# Side-chain changes in a minibinder against threonylcarbamoyl-AMP synthase

The starting design is a helical minibinder of 63 residues, modelled against a loop-rich surface of threonylcarbamoyl-AMP synthase from Pseudomonadota.

Target: MYFYSNNLIAKVRKHIKNGGLIAYPTESCYGIGCDPFNHKAIDKIIKIKLRNKQKGLIVIAGSKKQLTKLVPTSILYRDENELNRYWPGPFSLILPVTNKVPKNLIGKHKKIAVRVTKHQLVKQLCKNLNLPLVSTSANKSGFKSTRNYRECKRQFGKQLMVLPGITSFNKKPSTIIDWDTKKILRGK

Starting design: MTKEERELKKILREFEKVYDQFLKSGGKKGERLLDRLDDIADEYHALAREYGILYEEVAALPN

The two are predicted to dock like this:
């Protein structure tokens, strides 16, 4: 098993702290990430993706503990056993949000889509940064999802710090479930 | 460990070896190593897809 070096993590940390964007491997494709509490960084992702500002973005974490600034702890505690059936795993759950979350992260919604990942590099990244990360597919609107370093560099150039790595085998994005209704909004 | 898992694990070890070389490199050598890393990753994904084995399952296996 390989991990990012301490030197690379330090470079990523400085980059993220300055509002920078990264591209990193996830379960299905490369994702674009930033600090989910940095309004300006989130705006950069929205611009690069040509994304509708009202749709909001997914946040990926290395553990449920990292979600406590995004999702009320009362919800995380209340539903712990049921949440453990989905996380860590390929499920993004739409949950109530705290007042610490930037408005452009959640768009017009009062809920946030969050996932606790199994992907070891992403777990390392989130834990070593002590920060969950915004996660959206690393592709411009209407283009195929990127799967490796070359594709990310070709599509985005210097707009992202692109990290090397291996994505998981999953060909489709995470399943999105509205936690209150249990309605599947994406996937099966 | 199955034969398929052993084969995938071998490819991951090669990825790790080339990755370590990349961390110590720069310039033209670094670019060649990034290309090599992408080639190894593509080989891994093709074979893992054929076998139906998730990366997390292989990554969790002991050496």
């Amino acid at each position: 098993m390989y991990f990012y070096s301490n030197n690379l993590i330090a470079k990523v940390r400085k980059h993220i702290k300055n509002g920078g964007l990264i591209a990193y491997p996830t379960e299905s494709c490369y994702g674009i990430g930033c600090d989910p509490f940095n309004h300006k960084a989130i705006d950069k992702i929205i611009k690069i993706k040509l994304r509708n500002k009202q749709k909001g973005l997914i946040v990926i974490a290395g553990s449920k503990k990292q979600l406590t600034k995004l999702v009320p702890t009362s919800i995380l505690y209340r539903d712990e056993n049921e949440l453990n059936r989905y996380w860590p795993g390929p499920f993004s759950l739409i949950l109530p949000v705290t007042n610490k979350v930037p408005k452009n992260l959640i768009g017009k919604h009062k809920k946030i889509a969050v996932r606790v990942t199994k992907h070891q590099l992403v777990k390392q990244l989130c834990k070593n940064l002590n920060l969950p990360l915004v996660s959206t597919s690393a592709n411009k609107s209407g283009f195929k999802s990127t799967r490796n370093y070359r594709e990310c560099k070709r599509q985005f150039g210097k707009q992202l710090m692109v990290l090397p790595g291996i994505t998981s085998f999953n060909k489709k994005p995470s399943t999105i479930i509205d936690w209150d209704t249990k309605k599947i909004l994406r996937g099966k | 460990m199955t034969k398929e898992e052993r084969e995938l694990k071998k490819i991951l070890r090669e990825f790790e070896k080339v990755y370590d070389q990349f961390l110590k490199s720069g310039g033209k050598k670094g670019e060649r190593l990034l290309d090599r890393l992408d080639d190894i990753a593509d080989e891994y994904h093709a074979l893992a897809r054929e076998y139906g084995i998730l990366y997390e399952e292989v990554a969790a296996l002991p050496n």

Binder helix 1 lies across the target's N-terminal residues and its P164–I166 stretch. Helix 2 runs from target Y149 and R150 toward T167 and F169, and helix 3 reaches target K118, I166 and S168.

All structures and effects described here come from computation, not experiment. Each step mutates the incumbent, the best design so far.

## Step 1: L23S

Binder L23, on helix 1, rests against target S5. Following L23S, predicted binding is essentially unaltered, and the incumbent stays. Serine only grazes S5, which suggests that the leucine contact contributes little.

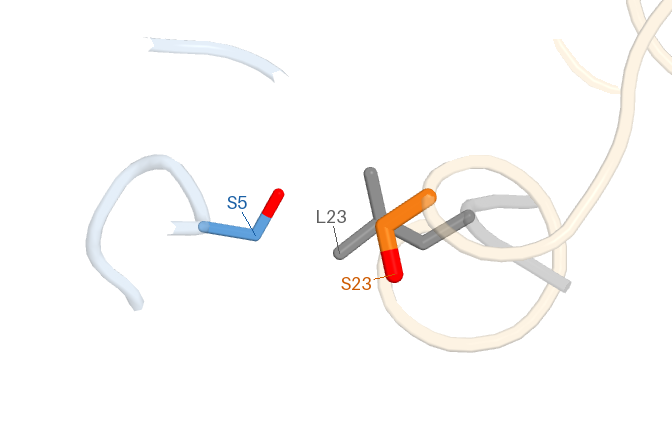
L23S beside target S5, with the old side chain gray, the new one orange and the target's residues blue. These views use one predicted model apiece and draw its polar contacts as dashes; the description keeps to bonds found in a majority of the models.

## Step 2: R49Y

Binder R49, on helix 2, lies against target F169 and K171. If we introduce R49Y, we see looser predicted binding, so arginine stays. The variant has no reliable pose. A rigid ring may fit here less readily than arginine's flexible chain.

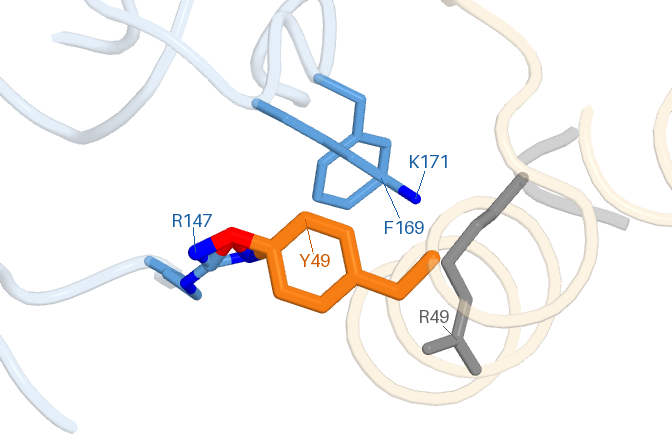
R49Y with target R147, F169 and K171.

## Step 3: H45S

Binder H45, on helix 2, touches target I166 and hydrogen-bonds to the backbone and side chain of T167. H45S appears to impair modelled binding and is dropped. The new placement is uncertain, but serine is probably too short to reach the histidine's partners.

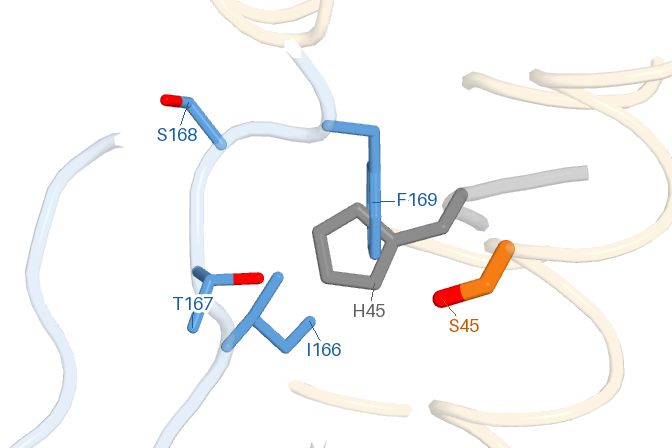
H45S beside the target stretch from I166 to F169.

## Step 4: L23Y/D38Y

Binder L23 touches target S5, while D38 on helix 2 sits against target N148–R150, hydrogen-bonding to the backbone of Y149 and R150. Consider L23Y/D38Y, which is predicted to worsen binding greatly and is discarded. No dependable pose emerges. Tyrosine may be too bulky at position 38, though the mutations cannot be judged separately.

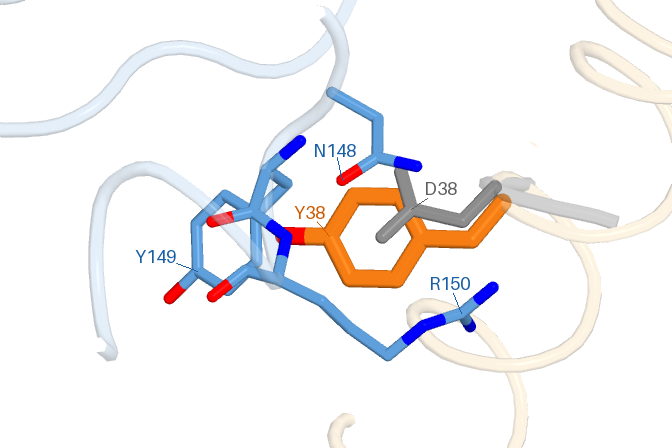
D38Y overlaid on the earlier design's pose, with target N148, Y149 and R150.

## Step 5: F15W/R49I/Y55M

Binder F15 on helix 1 contacts target Y2, G165 and I166; R49 meets target F169 and K171; and Y55 on helix 3 meets target I166 and S168. Following F15W/R49I/Y55M, the target is expected to be bound less well than by the incumbent, which stays. Reshaping the aromatic packing around I166 is a possible cause, but there is no trustworthy structure to check.

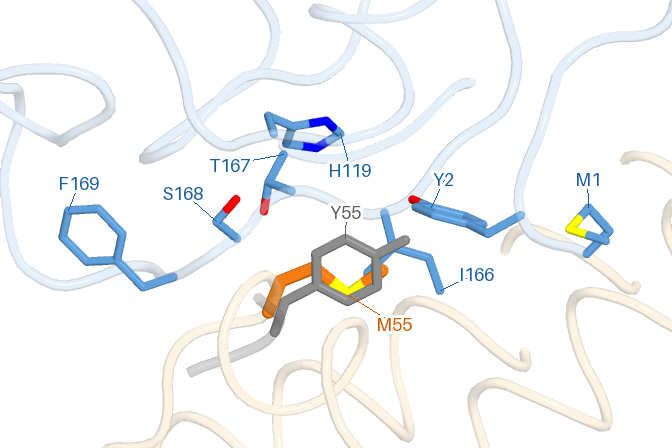
Y55M with target residues including H119, I166 and S168.

## Step 6: G52V

Binder G52 sits in a loop and has no consistent contact with the target. G52V appears detrimental to predicted binding and is set aside. Contacts do not explain this, and the variant's pose is uncertain. Glycine allows backbone angles that valine resists, so the loop may be strained.

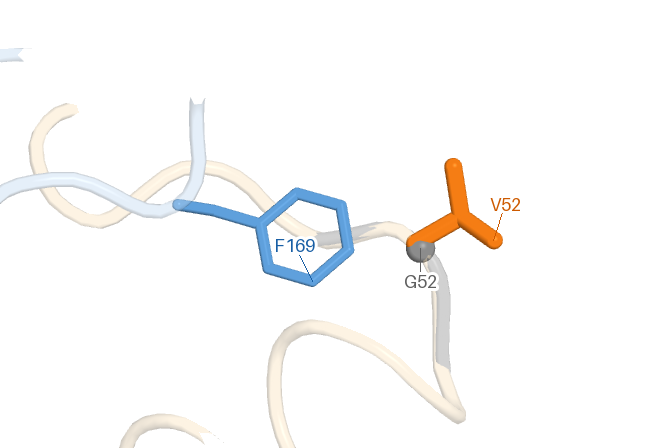
G52V overlaid on the earlier pose, near target F169.

## Step 7: L34E/Y55F/E56Y

Binder L34 on helix 2 nestles against target Y149 and P164. On helix 3, Y55 contacts target I166 and S168, and E56 touches target K118 and hydrogen-bonds to S168. Following L34E/Y55F/E56Y, computed binding is sharply reduced, and the incumbent stands. The variant cannot be placed reliably. Putting a charge against the nonpolar surfaces of Y149 and P164 is one plausible cost.

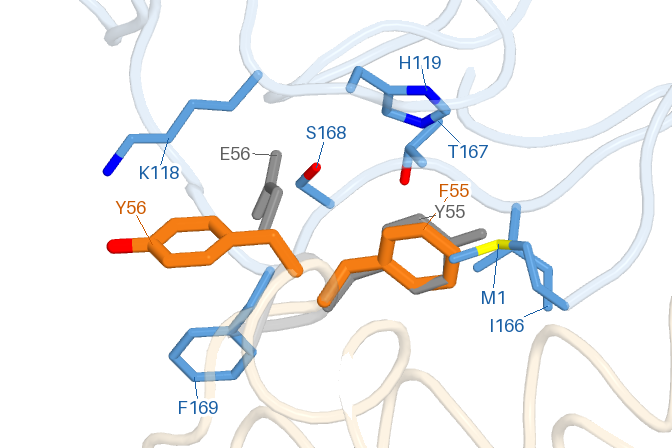
Y55F/E56Y on the earlier pose, with target K118, I166 and S168.

## Step 8: E16F/L23F/D38A

Binder E16 on helix 1 hydrogen-bonds to the backbone of target M1 and Y2, D38 does the same at target Y149 and R150, and L23 touches target S5. If we introduce E16F/L23F/D38A, we see looser modelled binding, so none is kept. The pose is unresolved. None of the new side chains can form those hydrogen bonds, which may contribute.

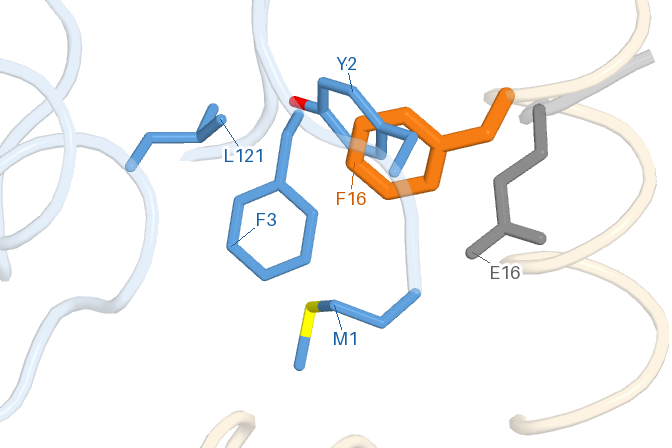
E16F on the earlier pose, with target M1, Y2, F3 and L121.

## Step 9: Y19F

Binder Y19, on helix 1, sits among target Y2, F3, Y4 and P164. Y19F appears to improve predicted binding greatly, and the variant becomes the incumbent.

F19 keeps the contacts with Y2, Y4 and P164 but loses F3. Elsewhere, binder A41 now meets target I166, and E16 loses its hydrogen bond to target Y2. The mutation removes only a hydroxyl, so a likely reason is that this largely nonpolar site strips water from that group without offering it a hydrogen bond.

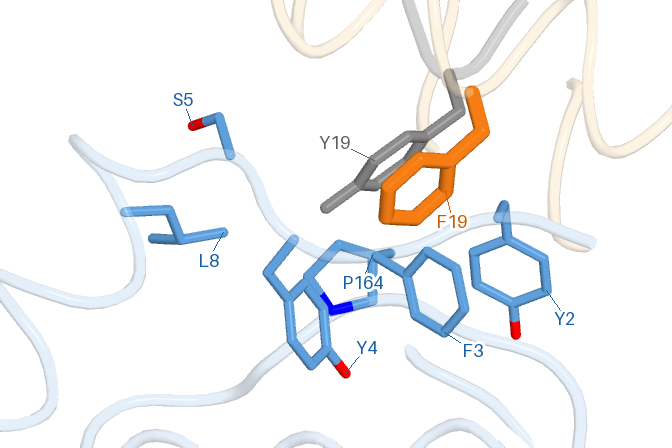
Y19F among target Y2, F3, Y4 and P164.

## Step 10: D38L/L54D/Y55D

Binder D38 bonds to the target backbone at Y149 and R150, loop residue L54 brushes target N170, and Y55 covers target I166 and S168. Consider D38L/L54D/Y55D, which is computed to worsen binding greatly and is not kept. Without a reliable pose, the cause is open, though aspartate seems a poor substitute for a ring beside hydrophobic I166.

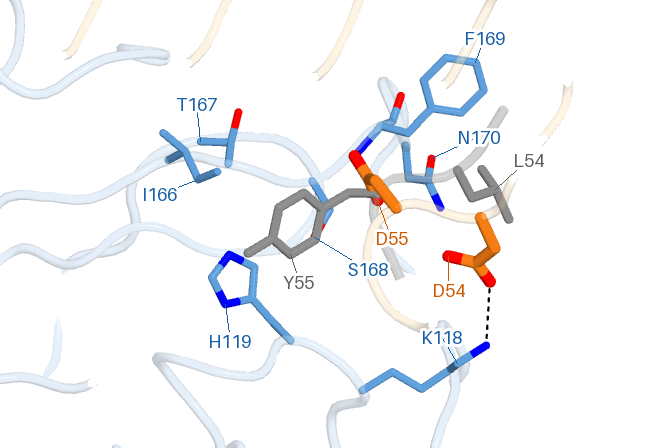
L54D/Y55D with target I166, S168, F169 and N170.

## Step 11: F22Y/A41K/E56Q

Binder F22 on helix 1 touches target P164, A41 on helix 2 touches target I166, and E56 hydrogen-bonds to target S168. Following F22Y/A41K/E56Q, the target is predicted to be bound far worse than by the incumbent, which remains. No convincing pose results. A long, charged lysine may not fit the space alanine occupies, although the other mutations could share the blame.

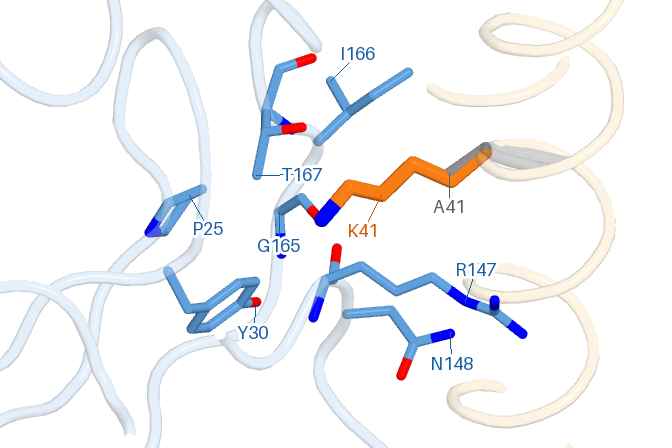
A41K on the earlier pose, with target R147, N148, G165 and I166.

## Step 12: F22M/L23V/H45V

Binder F22 and L23 contact target P164 and S5 respectively, while H45 lies against target I166, T167 and F169 and hydrogen-bonds to T167. F22M/L23V/H45V appears strongly detrimental to modelled binding and is dropped.

M22 and V23 keep their predecessors' partners, but V45 retains only F169. Losing the bonds to T167 is the likeliest cause, in line with H45S.

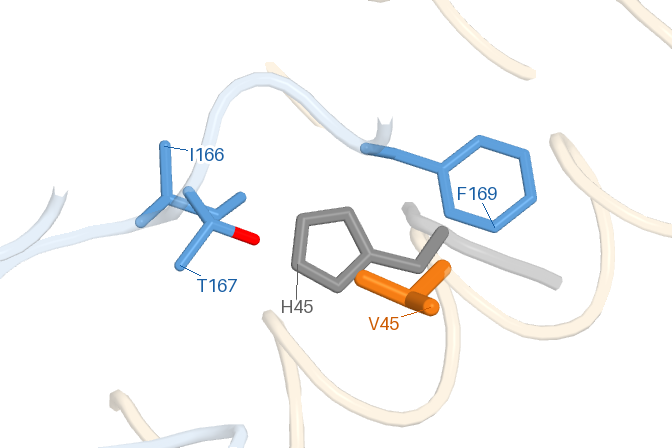
H45V with target I166, T167 and F169.

## Step 13: F22W/L23Q

Binder F22 still rests on target P164, and L23 on target S5. Following F22W/L23Q, predicted binding is enhanced, and both mutations enter the incumbent.

W22 reaches target L8 as well as P164. Q23 lies along target Y4 and S5, hydrogen-bonding to the backbone of F3 and S5 and to the S5 side chain. The larger ring and the new amide together seem to outweigh the contacts that binder A41 and Y44 lose with target I166.

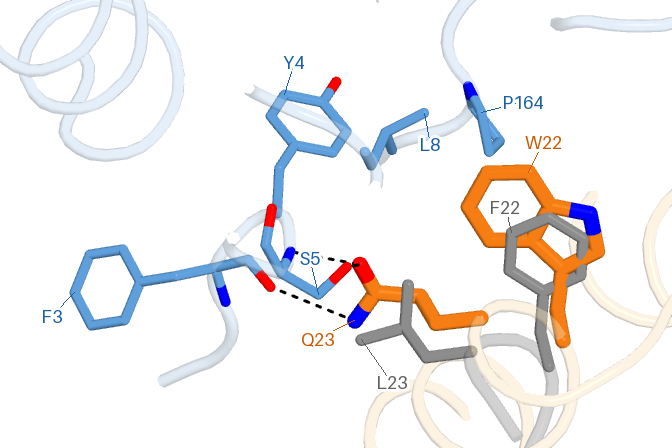
F22W/L23Q with target F3, Y4, S5, L8 and P164.

## Step 14: F19Y/W22F/L54D

Binder F19 contacts target Y2, Y4 and P164, W22 spans target L8 and P164, and L54 skims target N170. If we introduce F19Y/W22F/L54D, we see much looser computed binding, so the incumbent holds.

Y19 keeps the same partners, F22 loses L8, and D54 only grazes target F169 and N170. Binder Q23 also loses its hold on target F3 and Y4. Given step 9, the restored hydroxyl probably accounts for part of the decline.

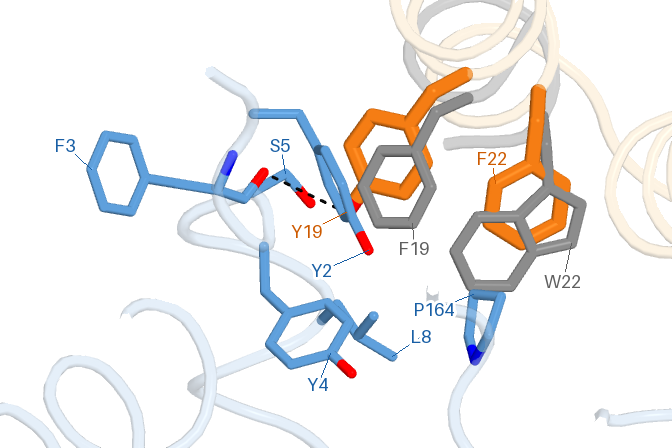
F19Y/W22F with target Y2, Y4, L8 and P164.

## Step 15: F19Y/L37E/E56Q

Binder F19 sits against target Y2, Y4 and P164, L37 on helix 2 also touches P164, and E56 hydrogen-bonds to target S168. F19Y/L37E/E56Q appears to impair predicted binding severely and is discarded. The new contacts are uncertain, but a hydroxyl and a carboxylate may both be costly in the nonpolar cluster around P164.

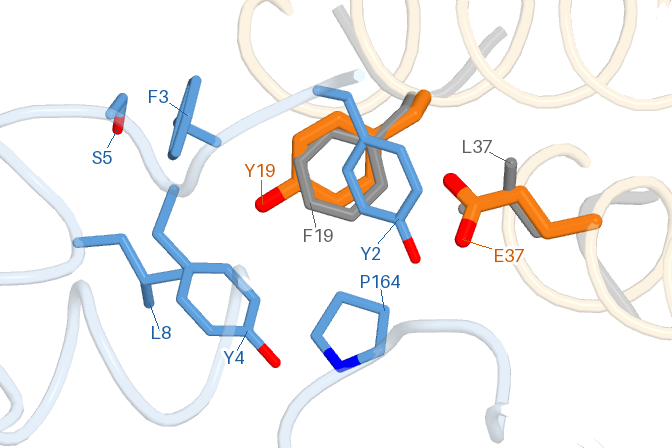
F19Y/L37E with target Y2, Y4, L8 and P164.

## Step 16: F15Y/D38V/H45Q

Binder F15 contacts target Y2, G165 and I166. D38 hydrogen-bonds to the target backbone at Y149 and R150, and H45 does so at T167 while touching target I166 and F169. Consider F15Y/D38V/H45Q, which is predicted to improve binding and becomes the incumbent.

Y15 keeps its packing and adds a hydrogen bond to the G165 backbone. V38 gives up the aspartate's bonds but stays against Y149 and R150. Q45 bonds to the backbone of target R147 and T167 and to the T167 side chain. Binder D42 replaces D35 in a salt bridge with target R150, while binder R49 comes near the like-charged target R147. The new polar contacts plausibly outweigh the losses, but no single mutation can take the credit.

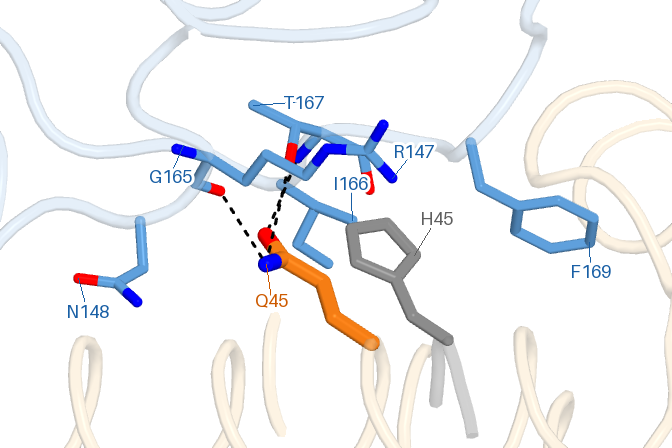
H45Q with target R147, I166, T167 and F169.

## Step 17: W22I/I53E

Binder W22 covers target L8 and P164, and loop residue I53 lightly touches target F169. Following W22I/I53E, the target is expected to be bound far worse than by the incumbent, so neither is kept. The pose is unreliable. Isoleucine probably cannot span the surface that tryptophan covers, and the added charge may also matter.

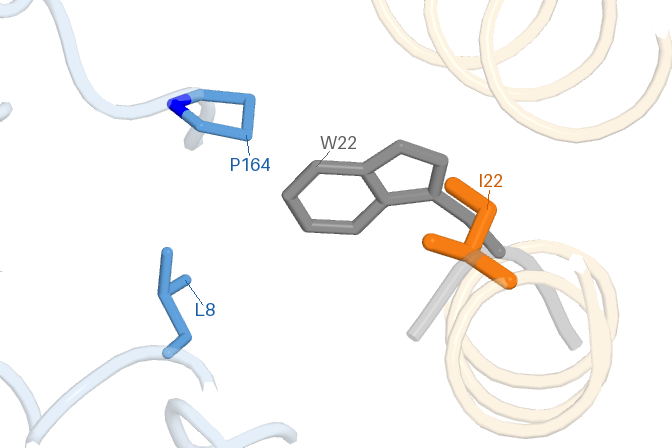
W22I on the earlier pose, with target L8 and P164.

## Step 18: Y15M/E16M

Binder Y15 touches target Y2, G165 and I166 and bonds to the G165 backbone, while E16 lies against target M1 and Y2 and bonds to the M1 backbone. Y15M/E16M appears highly detrimental to predicted binding and is rejected.

The methionines preserve most of the packing but neither hydrogen bond. Binder Q23 and Q45 also lose their bonds to the side chains of target S5 and T167. Nonpolar contact alone seems unable to replace these polar anchors.

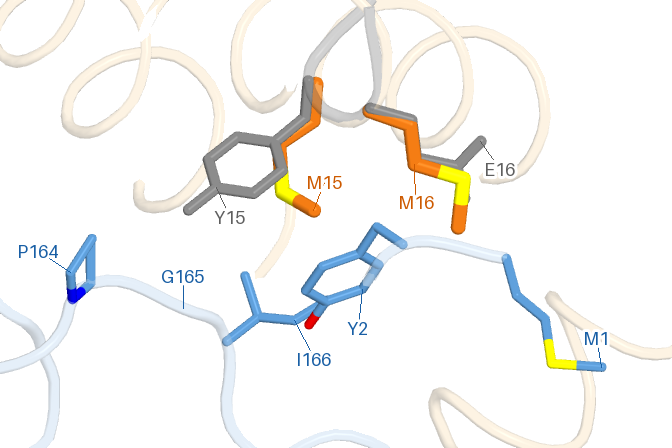
Y15M/E16M with target M1, Y2, G165 and I166.

## The best design and what the target favors

The best design carries F15Y/Y19F/F22W/L23Q/D38V/H45Q. Its interface is modelled with confidence, and it is predicted to bind far better than the start.

Final design: MTKEERELKKILREYEKVFDQWQKSGGKKGERLLDRLVDIADEYQALAREYGILYEEVAALPN

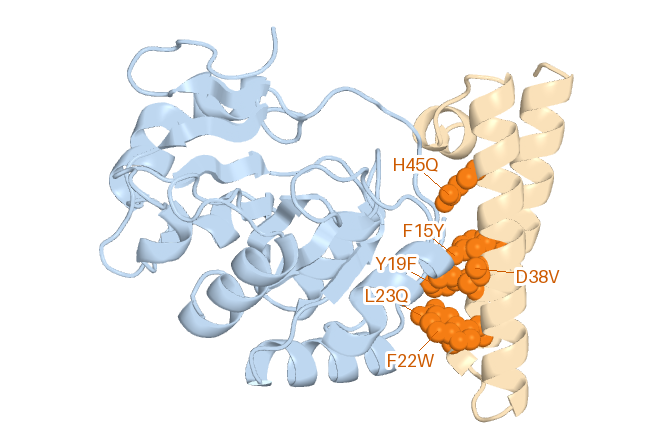
The whole final complex, with the target pale blue, the binder pale orange and side chains that differ from the start as orange spheres.

On binder helix 1, the predictions favor aromatic rings over target Y2, Y4, L8 and P164: tyrosine at 15, phenylalanine at 19 and tryptophan at 22. A hydroxyl seems welcome at 15, where it finds the target backbone, and costly at 19, where it finds no partner. Y19F is the only gain isolated by a single mutation; the other retained mutations are supported as groups.

Around these rings, the predictions favor polar side chains long enough to reach the backbone of the target's loops, as binder E16, Q23 and Q45 do. Binder L34 and a compact V38 cover target Y149, acidic D39 and D42 pair with target R150, Y44 and Y55 contact target I166, and R49 and L54 rest on target F169.

Single mutations argue against serine at binder position 45, tyrosine at 49 and valine in place of G52. Less directly, the combined mutations argue against charges at 34, 37, 41 or 55, bulky residues at 38, and removing the rings at 15 or 22.